# Lab notebook: an antibody Fv against a DUF7660 domain-containing protein

The target is a DUF7660 domain-containing protein from Bacillaceae. The surface the binder covers is rich in acid: Glu29, Glu31, Asp37, Glu40, Glu47, Asp48 and Glu72 all lie within it. Among them sit the aromatic residues Trp45, Phe70 and Tyr71, and a lone basic contact, Lys63. The binder is an antibody variable fragment, with heavy and light chains each numbered sequentially from their first residue.

Structures and binding outcomes here are all computed, not measured, and may be wrong.

Target sequence: MEIESIKSKEELISFIDNLMDDLVTNQTEWENLTLGDYLEAIKGWVEDTNSLPSNPNWTTIAKILMAGKFYE

Starting design: VH: EVQLVESGGGVVQPGRSLRLSCAASEFISSSDGMHWVRQAPGKGLEWVALIVGAEDTKYYADSVKGRFTISRDNSKNTLYLQMNSLRAEDTAVYYCARRGRVNGVWLGVLGVWGQGTTVTVSS VL: EIVMTQSPAFMSATPGDKVNISCKASQDVLDWLNWYQQKPGEAAIFIIQEASSLLPGISPRFSGSGYGTDFTLTINNIESEDAAYYFCLQIMSPQKTFGGGTKVEIK

The two are predicted to dock like this:
């Protein structure tokens, strides 16, 4: 799912379904496999990024969730 | 402010081993990834290895897999690279890198680099 | 692993020129693409985060663009201190990969 195309609740739900499937079928591409590591990765990305808008939207949520997969 | 200092480089013969160290000036979170990056003389940058997460998950470039081992001791703020079965093509400057804060600014993945330590593998 | 292809490998520029450096990924990396500058004998410095976000303290003459597989680093009004190697890096895969680098010389 293209993150920049996520503009609605329904598209976010579909994105989360795809992310859950990816965790099962593509686990070697996940750097963060515990809940603790996933949340810390999100925190780290939010600390580092300059791409978050002042008013978060559906795309913002998808980017945060994606960052948890691979940010370190 | 985070600073990284590599050590342990030297001149060794092919087939031998070396262990590199990287000392960090700040406490290392178990989740923060730490990386080794190398650069052969006159060549580009090559990512070598990553250690990340509370369980120290490890990833390697295909060129070093099976020969190099990344590890760390968070109680000593130190990253290690154990290099076995060294080859002439492993000759390079080795840098450690991570995310960190410098002058109040967060620098993300491979944002903060050490000055490097030189490994020369020659007969 | 994701292959990052930079072009050109070398270029020569005159002060005041606008310079473009291309980076192409073998797979979609979205905007998780960083740019680094490296002067001879030194460690690289981080200049652009996530394709287009200029880091604090980096000259606004630098900019980045692109999404997915095609990315560009642009240096406007190039100056002699910009002579360096420039590298892109994808960070979306656990196996991080650099582009081959672009050496920029100033006449």

Each mutation is made on the working design, which at first is the starting design.

## Trial 1

Two light-chain mutations go in together, Ser93Gly and Pro94Gly, both in CDR-L3. Ser93 hydrogen-bonds to target Glu29, and Pro94 packs against target Glu29 and Glu31.

The model says the pair weakens the interface with the target, so the working design is unchanged. Gly93 now makes only slight contact with Glu31 and Phe70, while Gly94 offers a backbone hydrogen bond to Glu31. Lost side-chain contact is a likely reason, but the pair cannot be split here.

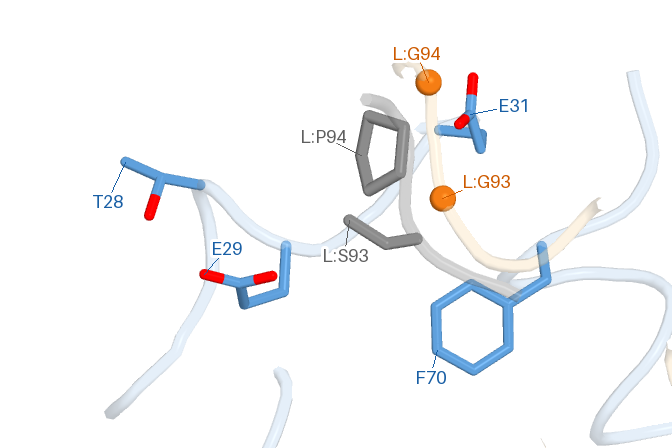
Light Ser93Gly and Pro94Gly beside target Thr28, Glu29, Glu31 and Phe70, with the old side chains gray, the new ones orange and the target's residues blue. Here and below, any dashes link polar atoms that lie close in one sampled model; some don't hold up in repeat predictions, and the text doesn't count them.

## Trial 2

The mutation is heavy Ser31Pro, in CDR-H1. Ser31 hydrogen-bonds to target Asp37 and Glu40 and also packs on Glu40.

After Ser31Pro, the binder is predicted to bind about as before, and the working design stays. Pro31 keeps the packing on Glu40 but loses both hydrogen bonds. Perhaps those polar contacts contribute little to the predicted binding.

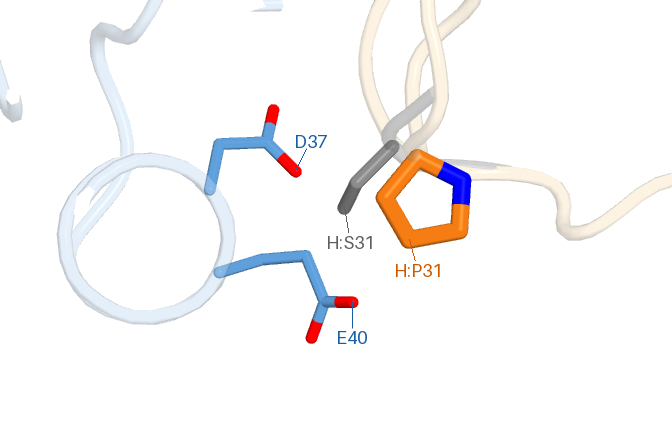
Heavy Ser31Pro beside target Asp37 and Glu40.

## Trial 3

The mutation is light Asp31His, in CDR-L1. Asp31 forms a salt bridge with target Lys63, but its negative charge also lies close to target Glu4.

If Asp31His is tested, it should come out roughly level with the working design, which is kept. His31 makes no lasting contact with the target, and neighboring light Leu30 loses its packing on target Ile3. Losing an attraction and a repulsion together may leave little net change.

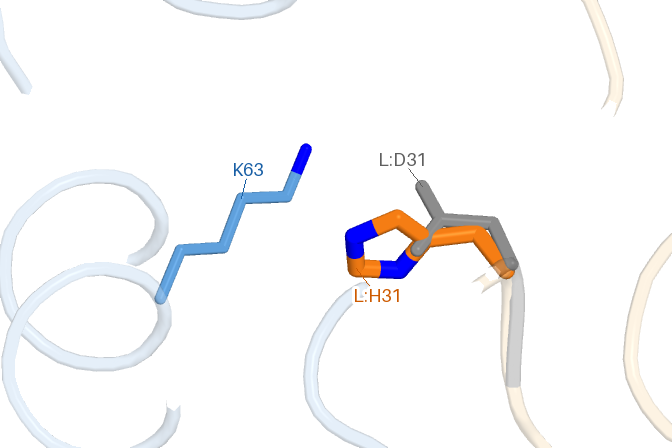
Light Asp31His beside target Lys63.

## Trial 4

The mutation is light Asp28Gly, also in CDR-L1. Asp28 makes no favorable contact; it simply places a negative charge near target Glu2.

If Asp28Gly is applied, binding is predicted to stay about flat, and the working design does not change. Gly28 touches nothing consistently, and light Lys96 loses its salt bridge with target Glu72. Relief of the like-charge clash may be offset by that loss.

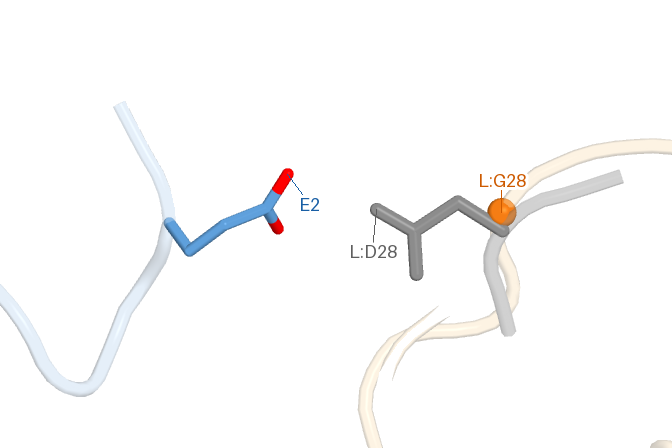
Light Asp28Gly beside target Glu2.

## Trial 5

The mutation is heavy Leu50Met, in CDR-H2. Leu50 packs on target Glu72.

Following Leu50Met, the complex with the target is predicted to be about equally stable, so the working design stands. Met50 packs on Glu31 instead. The backbone of heavy Gly33 gains a hydrogen bond to Glu72, while light Lys96 loses its salt bridge there. Leucine and methionine are both nonpolar and similar in size, which fits the small effect.

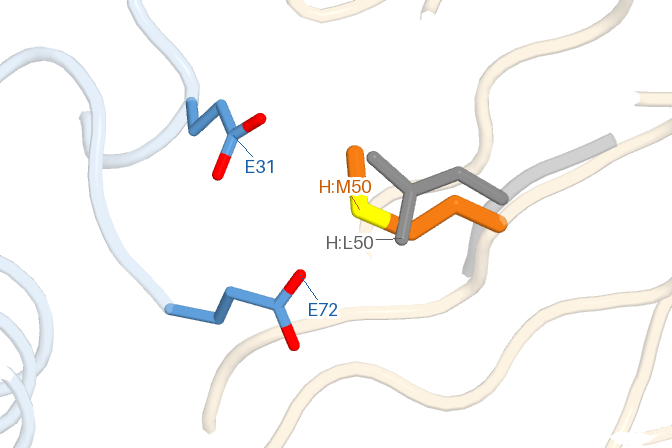
Heavy Leu50Met beside target Glu31 and Glu72.

## Trial 6

Two mutations are combined: heavy Val52Lys in CDR-H2 and light Trp32Phe in CDR-L1. Val52 packs on target Glu72; Trp32 packs on target Met66 and Phe70.

The model says the pair strengthens the interface with the target, and both mutations enter the working design. Lys52 packs on Glu31 and Glu72 and hydrogen-bonds to Asn32. Phe32 packs on Trp45, Lys63 and Phe70. Light Ile91 gains packing on Tyr71, while light Lys96 loses its salt bridge with Glu72. A positive charge near two glutamates and a retained aromatic ring both look suitable, but this trial cannot say which matters.

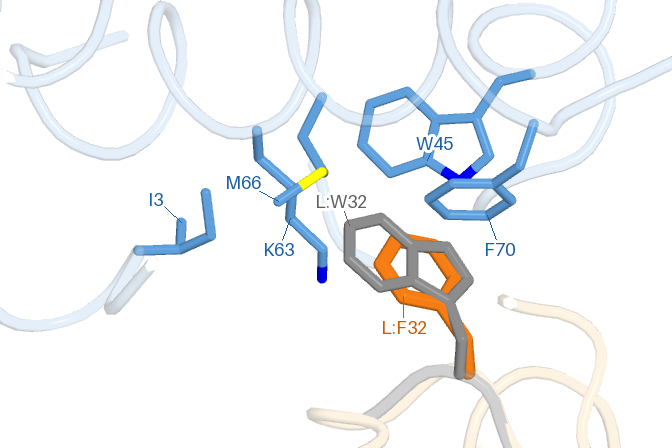
Light Trp32Phe beside target Ile3, Trp45, Lys63, Met66 and Phe70.

## Trial 7

The mutation is heavy Gly108Leu, in CDR-H3. Gly108 has only marginal contact with target Asp48 and Tyr71.

After Gly108Leu, the binder is predicted to bind more loosely, and the working design is retained. Leu108 does pack on Asp48 and Tyr71, yet heavy Arg99 loses its packing on Gly44 and Glu72, and heavy Val109 loses its own on Glu72. The added bulk probably disturbs its neighbors more than it helps.

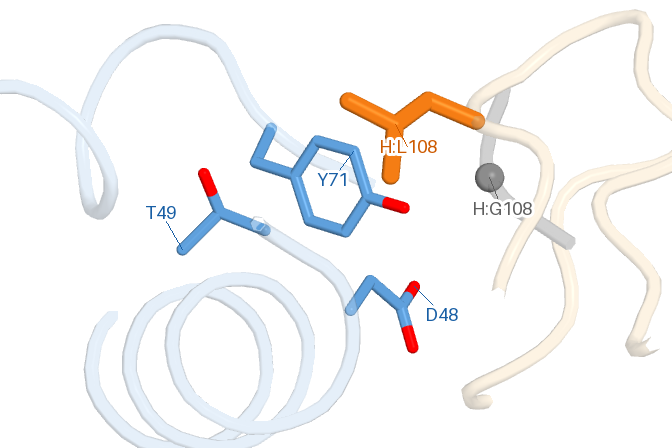
Heavy Gly108Leu beside target Asp48, Thr49 and Tyr71.

## Trial 8

Two mutations are paired: heavy Trp106Leu in CDR-H3 and light Ile91Leu in CDR-L3. Trp106 packs on target Glu47 and Asp48, and Ile91 on target Tyr71.

If the pair is tested, it should come out about level with the working design, which remains in place. Leu106 still packs on both acids, whereas Leu91 trades Tyr71 for slight contact with Glu31 and Phe70. Preserved packing at 106 may explain the result, though opposing effects could also cancel.

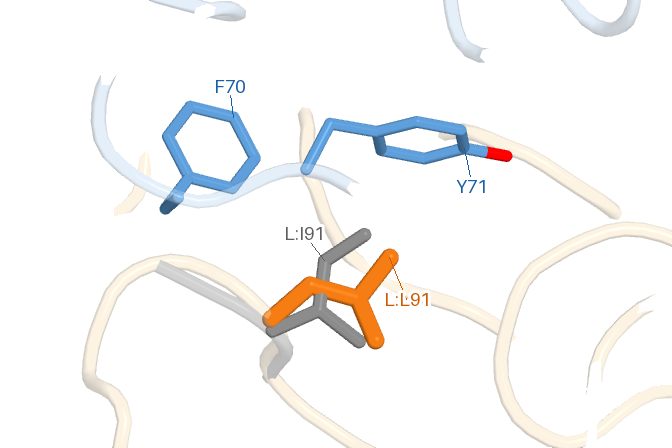
Light Ile91Leu beside target Phe70 and Tyr71.

## Trial 9

The mutation is heavy Leu50His, in CDR-H2. In the working design, Leu50 packs on target Glu31.

If Leu50His is applied, binding is predicted to stay roughly flat, and Leu50 is kept. His50 hydrogen-bonds to Glu31, and the backbone of heavy Gly33 gains a hydrogen bond to Glu72. One polar contact seems to stand in for one packing contact.

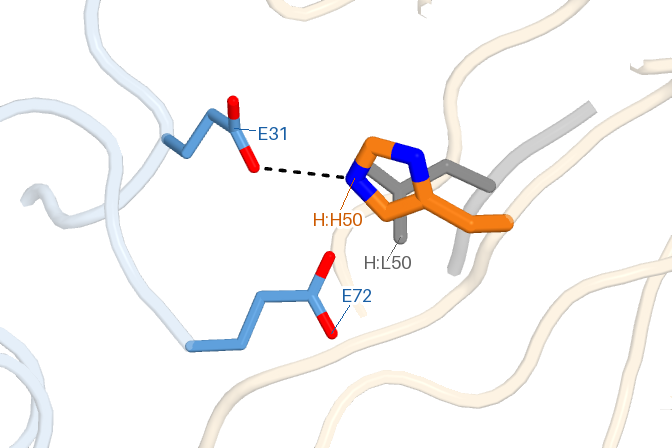
Heavy Leu50His beside target Glu31 and Glu72.

## Trial 10

The mutation is heavy Trp106Arg, in CDR-H3. Trp106 packs on target Glu47 and Asp48.

Following Trp106Arg, the complex with the target is predicted to be more stable, and Arg106 joins the working design. It packs on the same two residues and adds a salt bridge with Glu47. Heavy Lys52 also gains a salt bridge with Glu31, while heavy Leu50 loses its packing there. Arginine's positive charge likely suits this acidic pair better than an uncharged ring.

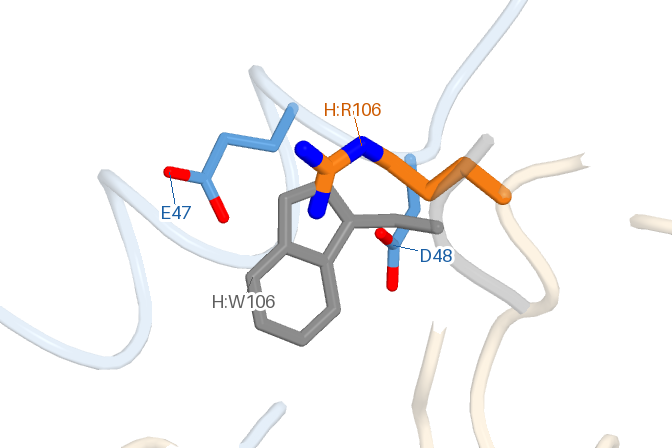
Heavy Trp106Arg beside target Glu47 and Asp48.

## Trial 11

The mutation is heavy Lys52Val, restoring the starting residue in CDR-H2. Lys52 packs on target Glu31 and forms a salt bridge with it, and its side chain hydrogen-bonds to Asn32 and to the backbone of Tyr71.

The model says Lys52Val leaves the interface with the target about as strong, so the working design keeps Lys52. Val52 packs on Glu72. Heavy Leu50 gains packing on Glu72, heavy Gly33 a backbone hydrogen bond to it, and light Lys96 a salt bridge with it; light Ile91 loses Tyr71. These gains probably compensate for the lost lysine contacts.

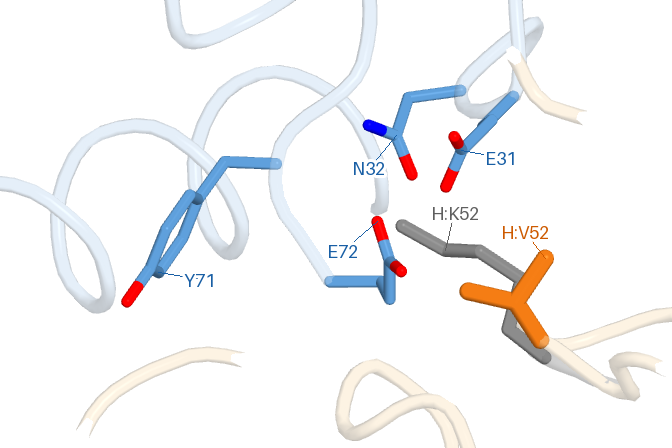
Heavy Lys52Val beside target Glu31, Asn32, Tyr71 and Glu72.

## Trial 12

The mutation is light Gln49Leu, at a framework position. The Gln49 side chain hydrogen-bonds to the backbone of target Asp48.

After Gln49Leu, the binder is predicted to bind tighter, and Leu49 is carried forward. It packs on Asp48. Elsewhere, heavy Ser31 gains a hydrogen bond to Asp37, heavy Leu50 packs on Glu31, and heavy Arg99 forms a salt bridge with Glu40. Against that, heavy Lys52 loses its salt bridge with Glu31 and its bond to the Tyr71 backbone, and Arg99 its bond to the Gly44 backbone. With contacts moving both ways, the cause remains unclear.

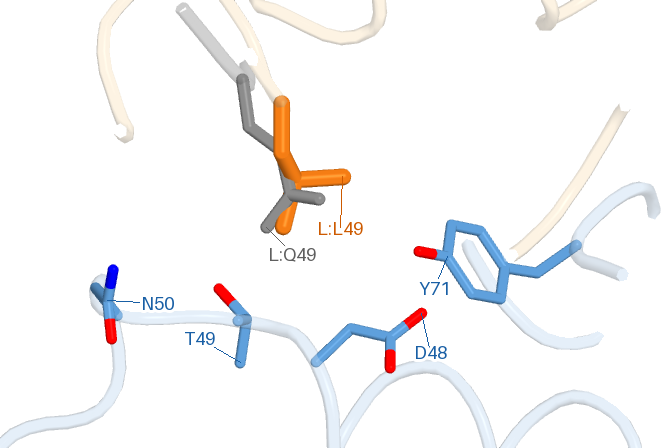
Light Gln49Leu beside target Asp48, Thr49, Asn50 and Tyr71.

## Trial 13

The mutation is heavy Arg106Pro, in CDR-H3. Arg106 now packs on target Gly44, Glu47 and Asp48, forms a salt bridge with Asp48, and hydrogen-bonds through its side chain to the backbone of Glu72.

If Arg106Pro is tested, it should come out behind the working design, which keeps Arg106. Pro106 packs on Asp48 alone. Heavy Arg99 exchanges its salt bridge with Glu40 for one with Glu47, and light Leu49 loses its packing on Asp48. Proline has no positive charge to offer these acids, a likely reason for the drop.

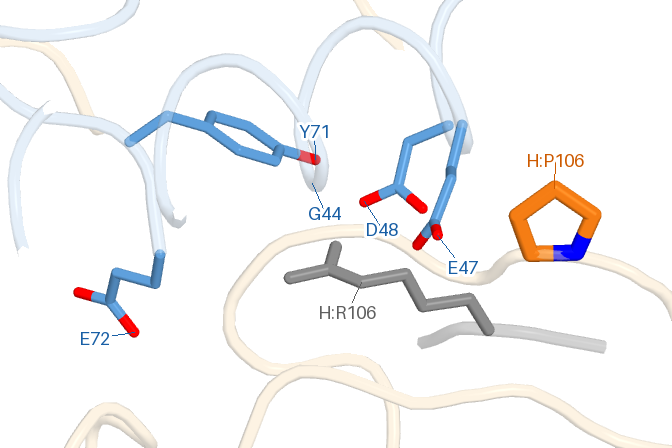
Heavy Arg106Pro beside target Gly44, Glu47, Asp48, Tyr71 and Glu72.

## Trial 14

The mutation is light Phe32Met, in CDR-L1. Phe32 packs on target Trp45, Lys63 and Phe70.

If Phe32Met is applied, binding is predicted to go down by a wide margin, so Phe32 stays. Met32 packs only on Phe70. Heavy Arg106 gains a salt bridge with Glu40 but loses its packing on Glu47 and its bond to the Glu72 backbone. The missing aromatic ring, with its contacts to Trp45 and Lys63, is the probable reason.

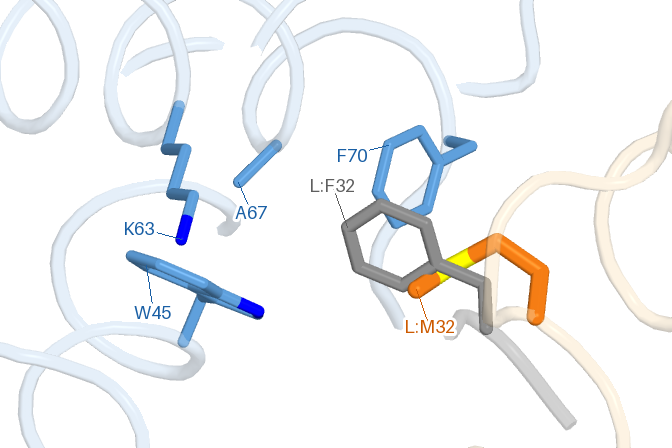
Light Phe32Met beside target Trp45, Lys63, Ala67 and Phe70.

## Trial 15

The mutation is light Ser93Gly, in CDR-L3, this time without a change at Pro94. Ser93 hydrogen-bonds to target Glu29.

Following Ser93Gly, the complex with the target is predicted to be about equally stable, and the working design is unchanged. Gly93 has only faint contact with Glu29, Glu31 and Phe70. The serine's hydrogen bond therefore seems dispensable, which points toward Pro94 in the earlier double mutation, though the surrounding design has since changed.

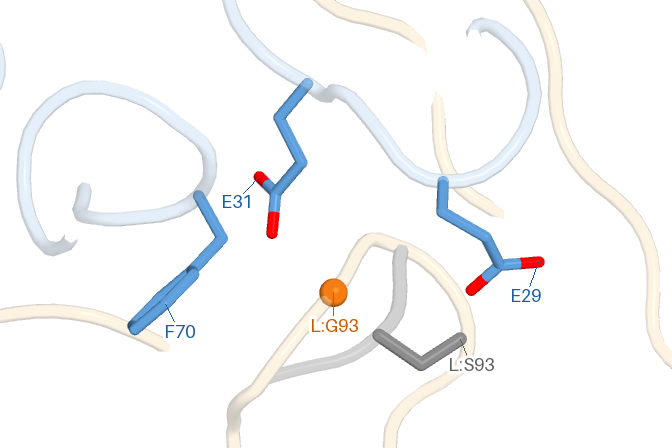
Light Ser93Gly beside target Glu29, Glu31 and Phe70.

## Trial 16

The mutation is heavy Arg106Lys, in CDR-H3. Arg106 has the same contacts as before Arg106Pro: packing on target Gly44, Glu47 and Asp48, the salt bridge with Asp48, and the bond to the Glu72 backbone.

The model says Arg106Lys weakens the interface with the target, and Arg106 is retained. Lys106 still packs on Glu47 and Asp48, but the salt bridge and the backbone contact are gone. Heavy Arg99 also loses its salt bridge with Glu40. Charge alone is apparently not enough; arginine's larger, multiply hydrogen-bonding group may serve better.

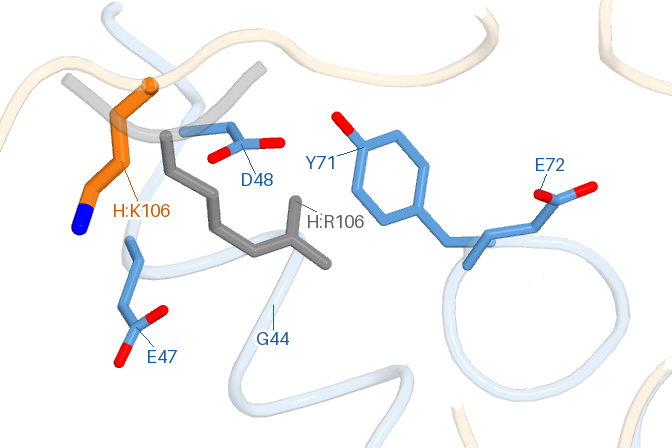
Heavy Arg106Lys beside target Gly44, Glu47, Asp48, Tyr71 and Glu72.

## The final design

The best design overall is the one reached with light Gln49Leu. It carries heavy Val52Lys and Trp106Arg with light Trp32Phe and Gln49Leu, and its predicted binding is far better than the start's.

Final design: VH: EVQLVESGGGVVQPGRSLRLSCAASEFISSSDGMHWVRQAPGKGLEWVALIKGAEDTKYYADSVKGRFTISRDNSKNTLYLQMNSLRAEDTAVYYCARRGRVNGVRLGVLGVWGQGTTVTVSS VL: EIVMTQSPAFMSATPGDKVNISCKASQDVLDFLNWYQQKPGEAAIFIILEASSLLPGISPRFSGSGYGTDFTLTINNIESEDAAYYFCLQIMSPQKTFGGGTKVEIK

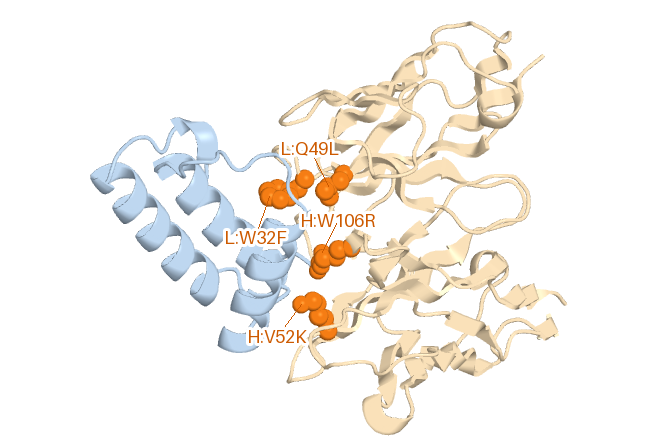
The whole final complex, with the target pale blue, the binder pale orange and the side chains that differ from the start shown as orange spheres.

## What this target wants from a binder

The predictions favor arginine at heavy 106, facing Glu47 and Asp48. Tryptophan there is predicted to be weaker, and proline and lysine both fall behind arginine, so positive charge may help but does not suffice.

At light 32 they favor an aromatic side chain against Trp45, Lys63 and Phe70. Methionine there is predicted to be the costliest mutation tried. Whether phenylalanine beats tryptophan is unsettled, because those two were exchanged only alongside Val52Lys. Lysine at heavy 52 looks compatible with the acidic surface, but valine later does about as well.

Light 49 favors leucine over glutamine, for reasons the contacts leave open. Heavy 50 tolerates leucine, methionine or histidine, and heavy 31, light 28, light 31 and light 93 each accept the single change tried. Light Pro94 is best kept, with some doubt, since it was changed only together with Ser93.

The predictions advise against bulk at heavy 108, where glycine seems to leave room for its neighbors, and against giving up the arginine at heavy 106 or the aromatic ring at light 32.